Side-chain replacements in a nanobody against a Sphingomonas DUF3598 protein

The starting design is a 115-residue nanobody whose target is a DUF3598 domain-containing protein from an unclassified Sphingomonas. In the model it has no well-defined resting place on that target. All structures and effects on binding described here are computed estimates, and none has been tested by experiment.

Target sequence: MPNMLRHAGEWEGTYTHLARDGSLIDRHRTWTLCEFPASGEFAYIQSNRMTWDDGRVVERSFGGVFRDGMLHWDTDRFIGYGWETHCGSVMLRLDRKDSPGDHFVEIIHLSDDGTTRARTWQWFEQGVPTRRTLCDEVRVG

Starting nanobody: QLQLVESGGGLVQAGGSMRLSCAASRNIGILEMGWHRQAPGKQRELVAKIEDGSTRYADSVKGRFTISRDNTKNTVYLQMNSLKVEDTAVYYCAATLASGFERYWGQGTQVTVSS

Backbone model:
């Protein structure tokens, strides 16, 4: 996954969560740190700090392992994997542990100069597409 | 911190009805609210959830239980009708942010259905 390494660094952006009909559910800011440790339990560590205009803050961190040319996650909330397309985009499929039969698919597109990311989620409930999430990020470090 | 407070549990006879309530301390960022239950010796299972006006129910409760959300979207209700002994469990309220990565649980409320 050579293109995934180009995602290393700090990102700031906005999450936009849309209902199935395209109406706005929620919008909030995010700070994302992508790290690729040279050694240890995880090959990839992601840290997030999400903030809302009313001052609410949510922070989390999780790690993934490289196995068979793919990034794998097995957290308390999600299990799944990520891969690269032939065009260099990153794809993820994560199944929800808390709601069996539900999952999302995410595509991440990094700009050619490495300064912006467009992240897009399609959520599924029992195989039926539901809400969408958009996250547009700029590199800040 | 988001806090979830359940109320309405207790003892009820089979065939009876009970209504559970769960109030969230804040309204922000909550996409999905729902109820899970855990019977003794069993794994916690989804009972009902409500997201964006859409509802989903476990097969074992369809037609008997109804989930609803009030106009503030801070409180979710579970109306349980035609209760069976098999519905005996601790019922936990859950809320999930729109990102799907942050989830909060209540402390649980006991529901006991006697024959």
């Amino acid at each position: 996954m050579p293109n995934m390494l180009r995602h290393a660094g700090e990102w700031e952006g906005t999450y936009t969560h849309l209902a199935r009909d395209g109406s706005l559910i929620d919008r909030h800011r995010t700070w994302t740190l992508c790290e690729f440790p040279a050694s240890g339990e995880f090959a990839y560590i992601q840290s997030n700090r999400m903030t809302w205009d009313d001052g609410r803050v949510v922070e989390r961190s999780f790690g993934g392992v490289f196995r068979d040319g793919m990034l794998h996650w097995d957290t308390d909330r999600f299990i799944g994997y990520g891969w690269e397309t032939h065009c260099g985009s990153v794809m993820l499929r994560l199944d929800r542990k808390d709601s069996p039969g539900d999952h999302f698919v995410e595509i991440i597109h990094l700009s050619d100069d490495g300064t912006t990311r467009a992240r897009t989620w399609q959520w599924f409930e029992q195989g039926v597409p539901t809400r969408r999430t958009l996250c547009d990020e700029v590199r800040v470090g | 911190q988001l806090q979830l407070v359940e109320s309405g549990g207790g003892l009820v006879q089979a065939g009876g009805s009970m209504r559970l309530s769960c109030a969230a301390s804040r309204n922000i960022g909550i996409l999905e609210m729902g109820w899970h239950r855990q019977a003794p010796g069993k794994q916690r299972e989804l009972v009902a959830k409500i997201e964006d006006g859409s509802t989903r129910y476990a097969d074992s409760v369809k037609g008997r239980f109804t989930i609803s959300r009030d106009n503030t979207k801070n409180t979710v209700y579970l109306q349980m009708n035609s209760l069976k002994v098999e519905d005996t469990a601790v019922y936990y309220c859950a809320a999930t942010l729109a990102s799907g990565f942050e989830r909060y649980w209540g402390q649980g409320t006991q529901v006991t259905v006697s024959s």

Residues are numbered sequentially along each chain, without an antibody numbering scheme. Each variant is made from, and compared with, the current lead, meaning the best design up to that point. Replacements are always in the binder.

Predicted binding after S99F, in CDR3, is worse than that of the starting design. Neither version settles into a reliable pose, so contacts cannot explain the difference. The starting design remains the current lead.

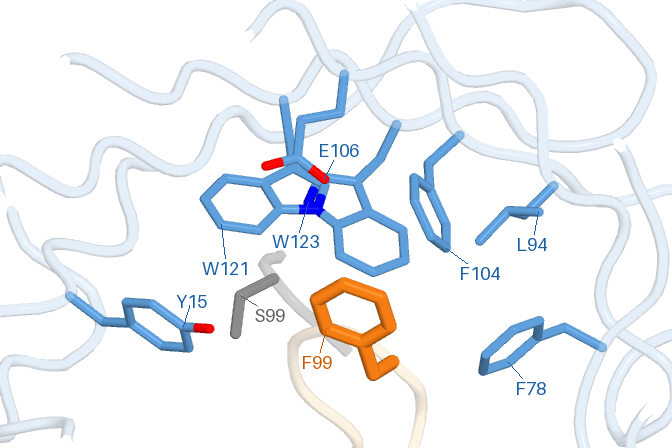
S99F among target residues including F78, W121 and W123, with the old binder laid onto the new pose, the old side chain gray, the new one orange and the target residues blue. These views use one predicted model apiece and draw its polar contacts as dashes; the text follows the consensus of the predictions, so the two can differ.

Pairing E51L in CDR2 with R103I in CDR3 gives a variant predicted to bind far more tightly. The binder now takes a definite position, with I103 resting against target R77 and D98, and L51 just grazing target E125 and R131. Both replacements exchange a charge for a hydrophobic side chain, which may suit the aliphatic stems of the target's arginines, although this comparison cannot divide the credit. Both are carried forward.

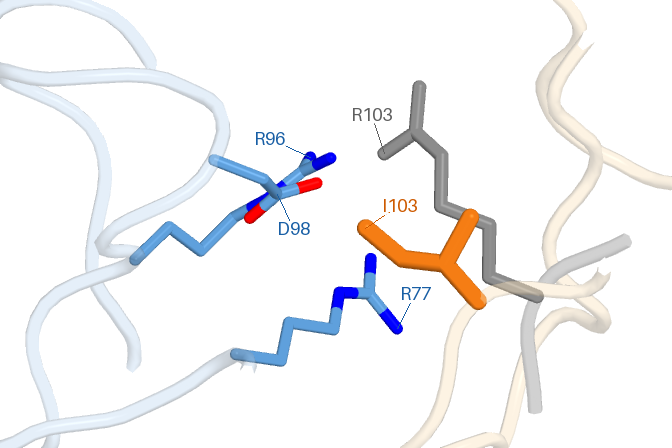
R103I beside target R77, R96 and D98.

Modelled binding with A98G, in CDR3, worsens. The alanine lies against target H17, and its backbone forms a hydrogen bond to target R131. Glycine hardly reaches H17 and here loses the hydrogen bond, while binder L97 leaves target V58. New CDR1 contacts, including salt bridges to target D54 and R131, apparently do not make up for this loosening of CDR3. Alanine stays.

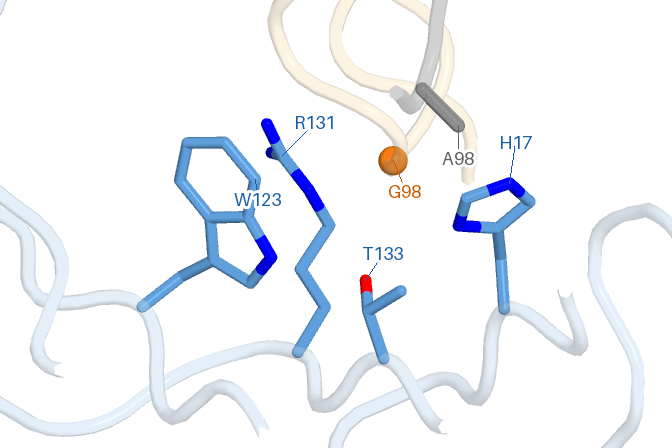
A98G with target H17, W123, R131 and T133.

As far as predicted binding goes, F101I in CDR3 is neutral. The phenylalanine sits in a largely hydrophobic site formed by target R60, F62, F78, L94, F104 and W121, whereas the smaller isoleucine meets M50 and R60. Gains elsewhere may offset the lost packing, among them a salt bridge from binder R26 to target D54 and contact between binder E102 and target V58. The current lead keeps F101.

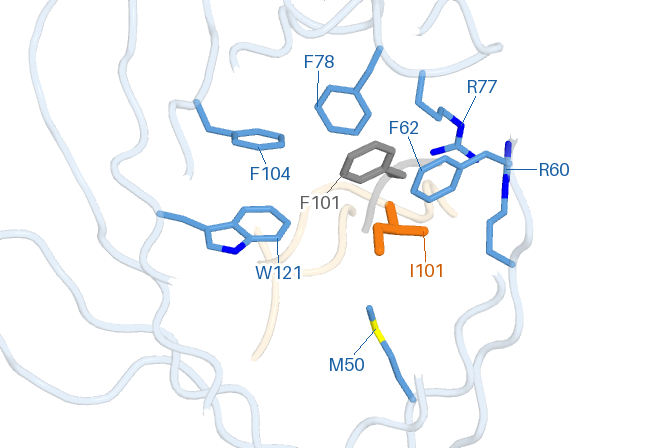
F101I among target residues including M50, R60, F62, F78 and W121.

The L97G variant, also altered in CDR3, is expected to gain affinity. Leucine touches target V58 and glycine makes no lasting contact, so the benefit is presumably indirect. Binder F101 gains a backbone hydrogen bond to target R60, binder I30 meets target D26, and framework L46 meets target S99, although contacts with target I25 and F104 are lost. Glycine allows backbone angles that leucine disfavors and may let the loop seat more comfortably. L97G joins the current lead.

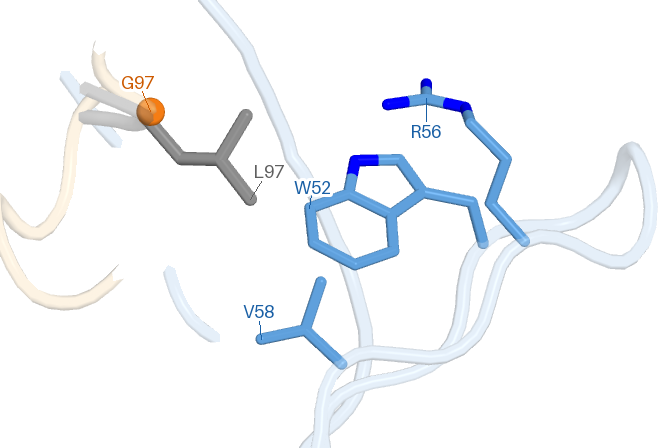
L97G near target W52, R56 and V58.

With R26F in CDR1 and R56N in CDR2, the modelled interface becomes weaker. Binder R26 lies against target R56 despite their like charges, and phenylalanine removes that pairing without finding another partner. The binder's own R56 forms a salt bridge with target D102, hydrogen bonds to target S99 and the P100 backbone, and leans on target Q126. Short, neutral asparagine only brushes target E125 and Q126. Losing this network is a plausible cause, but the replacements are not separated, and neither is kept.

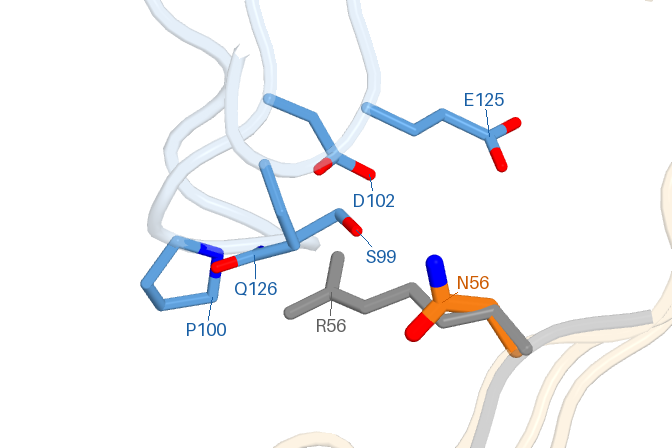
Binder R56N with target S99, P100, D102, E125 and Q126.

Computed binding after L31F, in CDR1, is better than that of the current lead. Leucine has no steady partner, whereas phenylalanine lies against target R56. Aromatic rings associate favorably with arginine's flat, positively charged end group, which may explain the gain. Binder R26 also acquires a salt bridge to target D54, and binder Q1 a hydrogen bond to the backbone of target V57, though binder D52 now approaches the similarly charged target D21. L31F is carried forward.

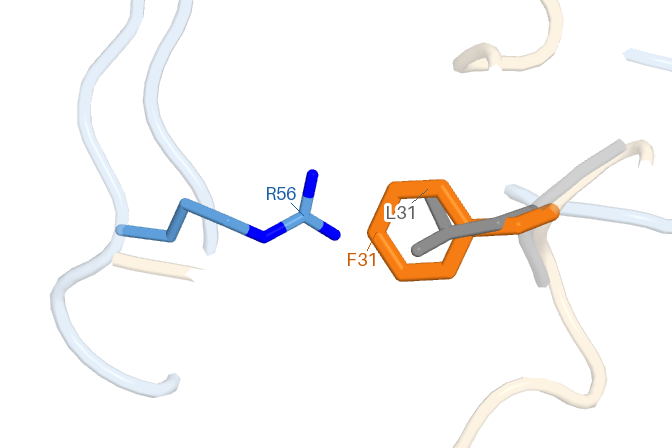
L31F beside target R56.

At the same position, F31K is predicted to give looser binding. Lysine rests on target I25 instead of target R56, whose positive charge may repel it. Binder I28 takes up contact with that arginine, but binder Q1 loses its hydrogen bond and binder I30 leaves target D26. The rearrangement seems a poor substitute for the ring, and F31 stays.

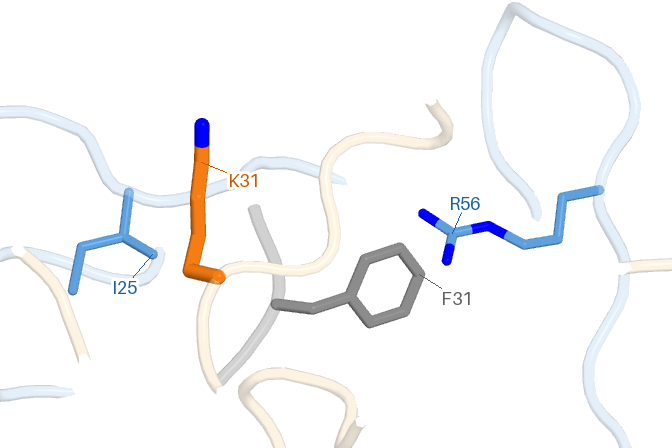
F31K with target I25 and R56.

Predicted binding with F31D worsens sharply. An aspartate might be expected to pair with target R56, yet it makes no stable target contact. The salt bridge from binder R26 to target D54 also disappears, and a backbone hydrogen bond to target R77 passes from binder F101 to E102. Opposite charge on so short a side chain apparently cannot replace a broad packing surface, and the variant is set aside.

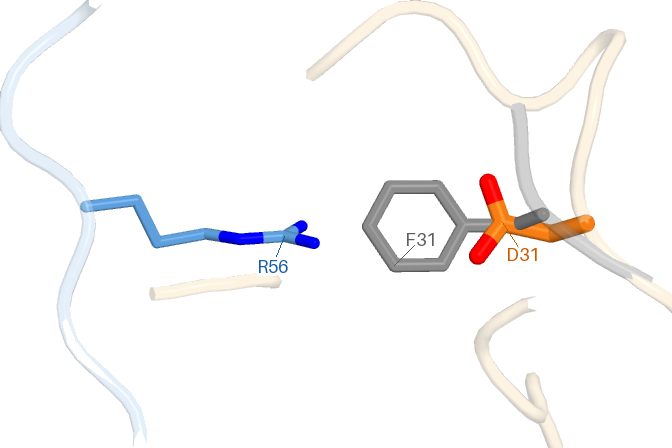
F31D beside target R56.

For computed affinity, I30R in CDR1 is neutral. Isoleucine touches target D26, and arginine preserves that contact while adding a salt bridge to the same residue. Salt bridges often return little more than the cost of stripping water from their charges and ordering a long side chain, which may be the case here. The current lead retains I30.

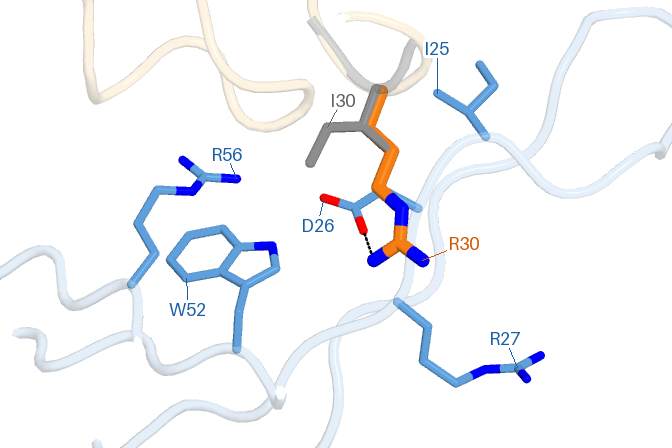
I30R with target I25, D26, R27, W52 and R56.

The variant combining F31L and I103R is expected to lose much affinity. Leucine gives up the contact with target R56, and binder R26 loses its salt bridge. Arginine at 103 pairs with target D98 but also brings positive charge close to target R77 and R96. The loss is larger than the earlier difference between leucine and phenylalanine alone, suggesting that R103 carries its own penalty, probably from repulsion. Neither replacement is adopted.

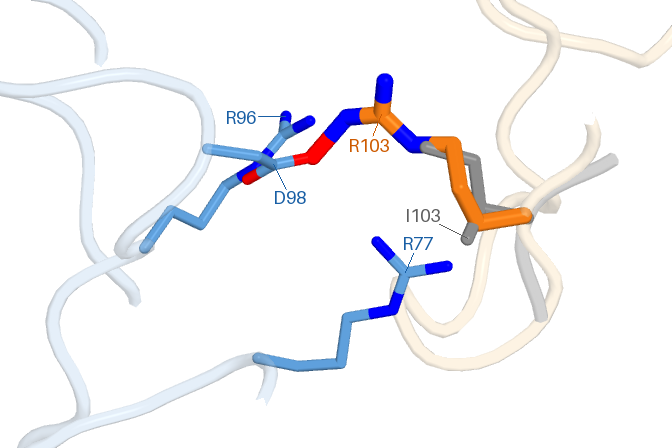
I103R among target R77, R96 and D98.

Under F31M and R56A together, the interface is predicted to weaken. Methionine is hydrophobic but fails to hold the ring's contact with target R56. Alanine in CDR2 has neither the reach nor the charge to engage target S99, P100, D102 and Q126. Salt bridges from binder R26 and E102 are lost too. Either replacement could be responsible, and the current lead stands.

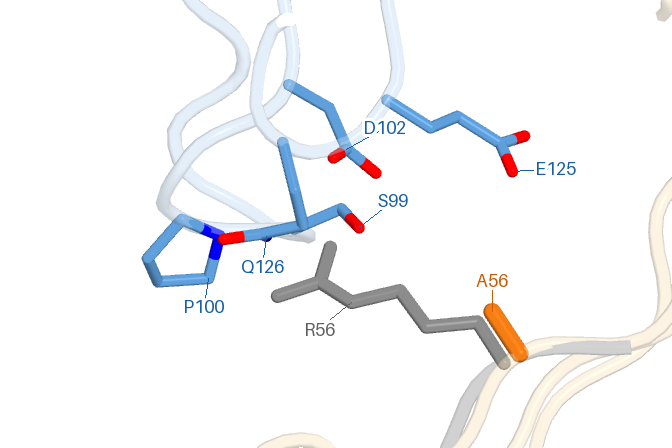
Binder R56A with target S99, P100, D102, E125 and Q126.

Modelled binding after T96D and S99F, both in CDR3, is worse than that of the current lead. The original threonine and serine only skim the target. Aspartate now forms a salt bridge with target R77, and phenylalanine presses on target H17 and R131. However, binder A98 loses its hold on H17 and R131, and binder F101 loses its backbone hydrogen bond to R77. The new side chains seem to win contacts at their neighbors' expense, and both are dropped.

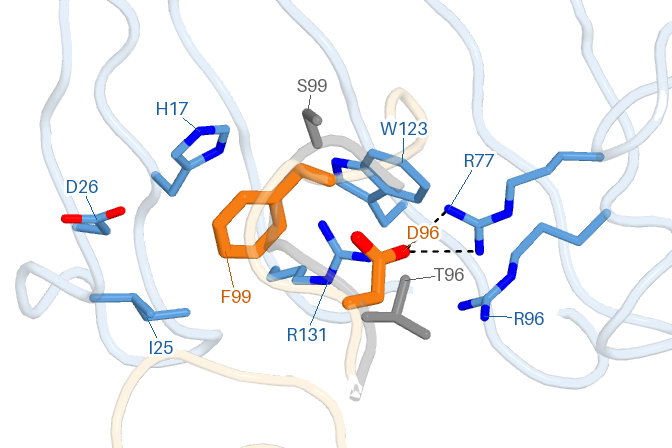
T96D and S99F with target residues including H17, R77, R96 and R131.

Combining R56S with S99F yields a far looser predicted complex. Serine at binder position 56 abandons the network around target D102, and binder K49 trades its hydrogen bond to target S99 for simple packing. The new phenylalanine meets target H17 and W123. The stripped CDR2 contacts probably contribute, but each replacement's share is unknown. Neither is retained.

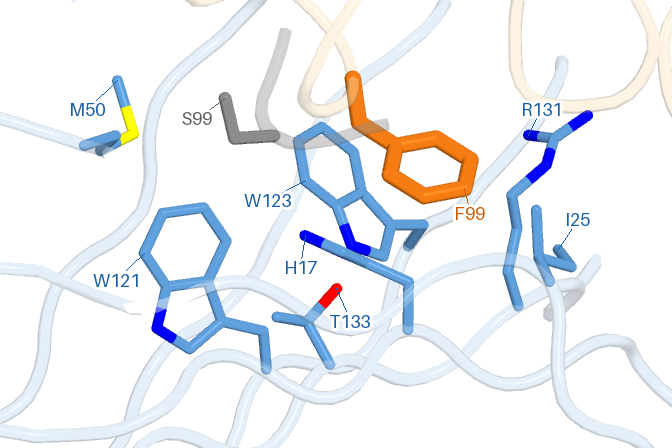
Binder S99F among target residues including H17, M50, W121 and W123.

Computed binding with A98V and S99F worsens greatly. Valine preserves alanine's contacts with target H17 and R131, and phenylalanine reaches target H17, H28, M50 and W52. Elsewhere, binder F31 leaves target R56 and binder Q1 loses its hydrogen bond to target V57. Added bulk in CDR3 may shift the binder enough to disturb those contacts. The current lead is unchanged.

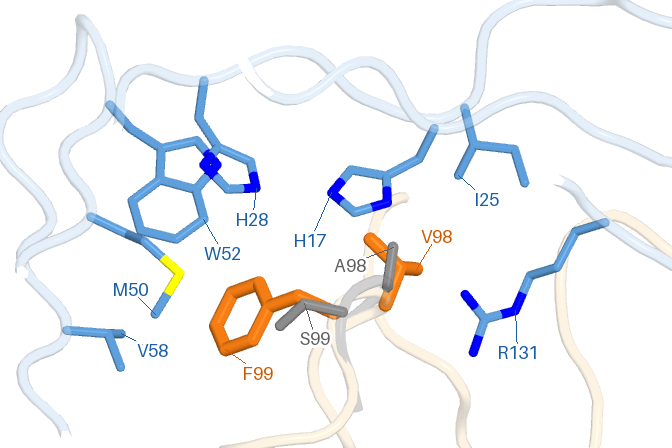
A98V and S99F with target residues including H17, H28, M50, W52 and R131.

In terms of predicted binding, A98G together with S99F is strongly detrimental. Glycine loses both target H17 and R131, while phenylalanine lies against those residues and target W123. Binder G100 also loses its backbone hydrogen bond to target R77. A smaller neighbor thus does not appear to make the ring acceptable, and the pair is discarded.

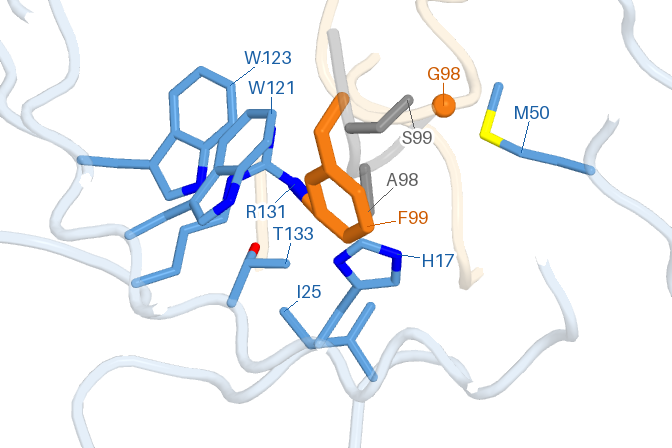
A98G and S99F with target residues including H17, W123 and R131.

The variant with A98G alone is expected to keep about the affinity of the current lead. Glycine loses the packing against target H17 but this time preserves the backbone hydrogen bond to target R131, which may be why it is tolerated here and was not in the earlier background. The result also points to S99F as the damaging addition in the preceding pair. With no clear gain, A98 stays.

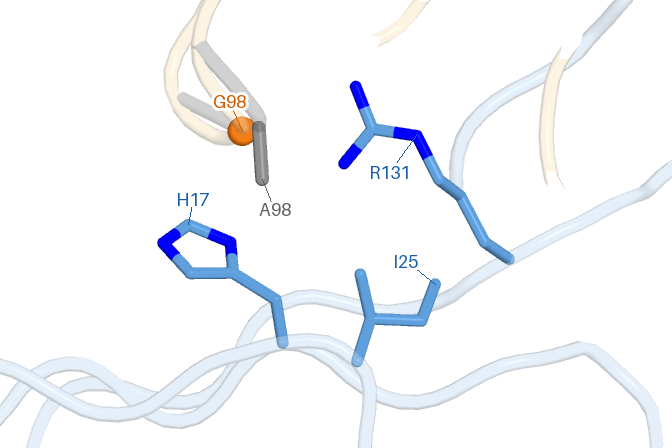
A98G with target H17, I25 and R131.

With R56K in CDR2, the modelled interface becomes neither clearly stronger nor weaker. Lysine reproduces the hydrogen bonds to target S99 and the P100 backbone and the salt bridge to target D102, packing against D102 in place of Q126. A long, positively charged side chain appears sufficient here. The current lead keeps its arginine.

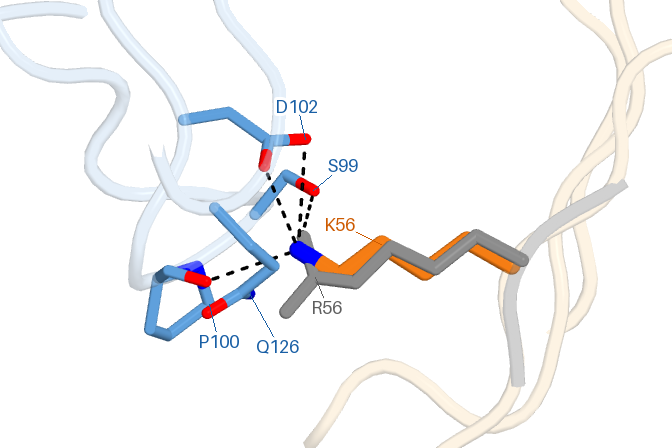
Binder R56K with target S99, P100, D102 and Q126.

The best design overall carries L31F, E51L, L97G and R103I. It has a confidently modelled interface and is predicted to bind far better than the starting design.

Final nanobody: QLQLVESGGGLVQAGGSMRLSCAASRNIGIFEMGWHRQAPGKQRELVAKILDGSTRYADSVKGRFTISRDNTKNTVYLQMNSLKVEDTAVYYCAATGASGFEIYWGQGTQVTVSS

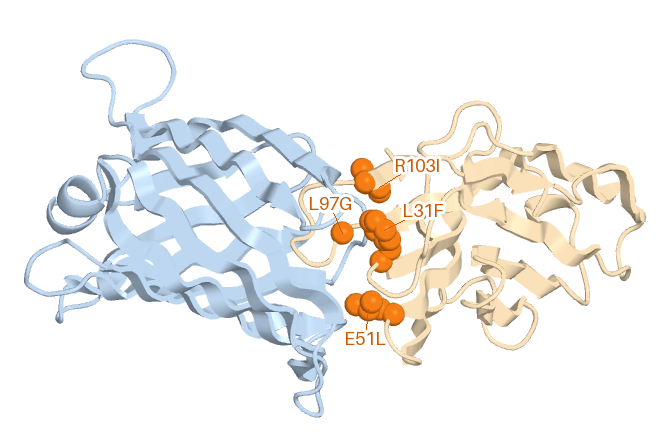
The whole final complex, with the target pale blue, the binder pale orange and the side chains that differ from the start shown as orange spheres.

Against this target, the predictions favor a CDR3 with small residues ahead of its hydrophobic ones. Glycine suits position 97, alanine suits 98 and serine suits 99, leaving the loop backbone to hydrogen bond with target R131 and R77. Binder F101 covers target M50, R60 and F62, with isoleucine tolerated in its place. Position 103 favors isoleucine over arginine beside target R77. Binder L51 rests on target I25 and R131, although its separate contribution is untested.

Outside CDR3, the predictions favor an aromatic ring at binder position 31 against target R56, and a long cation, arginine or lysine, at binder position 56 facing target D102 and the adjoining loop. They disfavor either charge at 31, arginine at 103 and phenylalanine at 99. Short side chains at 56 also look unfavorable, though they appear only alongside other replacements. An added salt bridge or a larger side chain does not by itself improve predicted binding, particularly when existing backbone hydrogen bonds are lost in the exchange.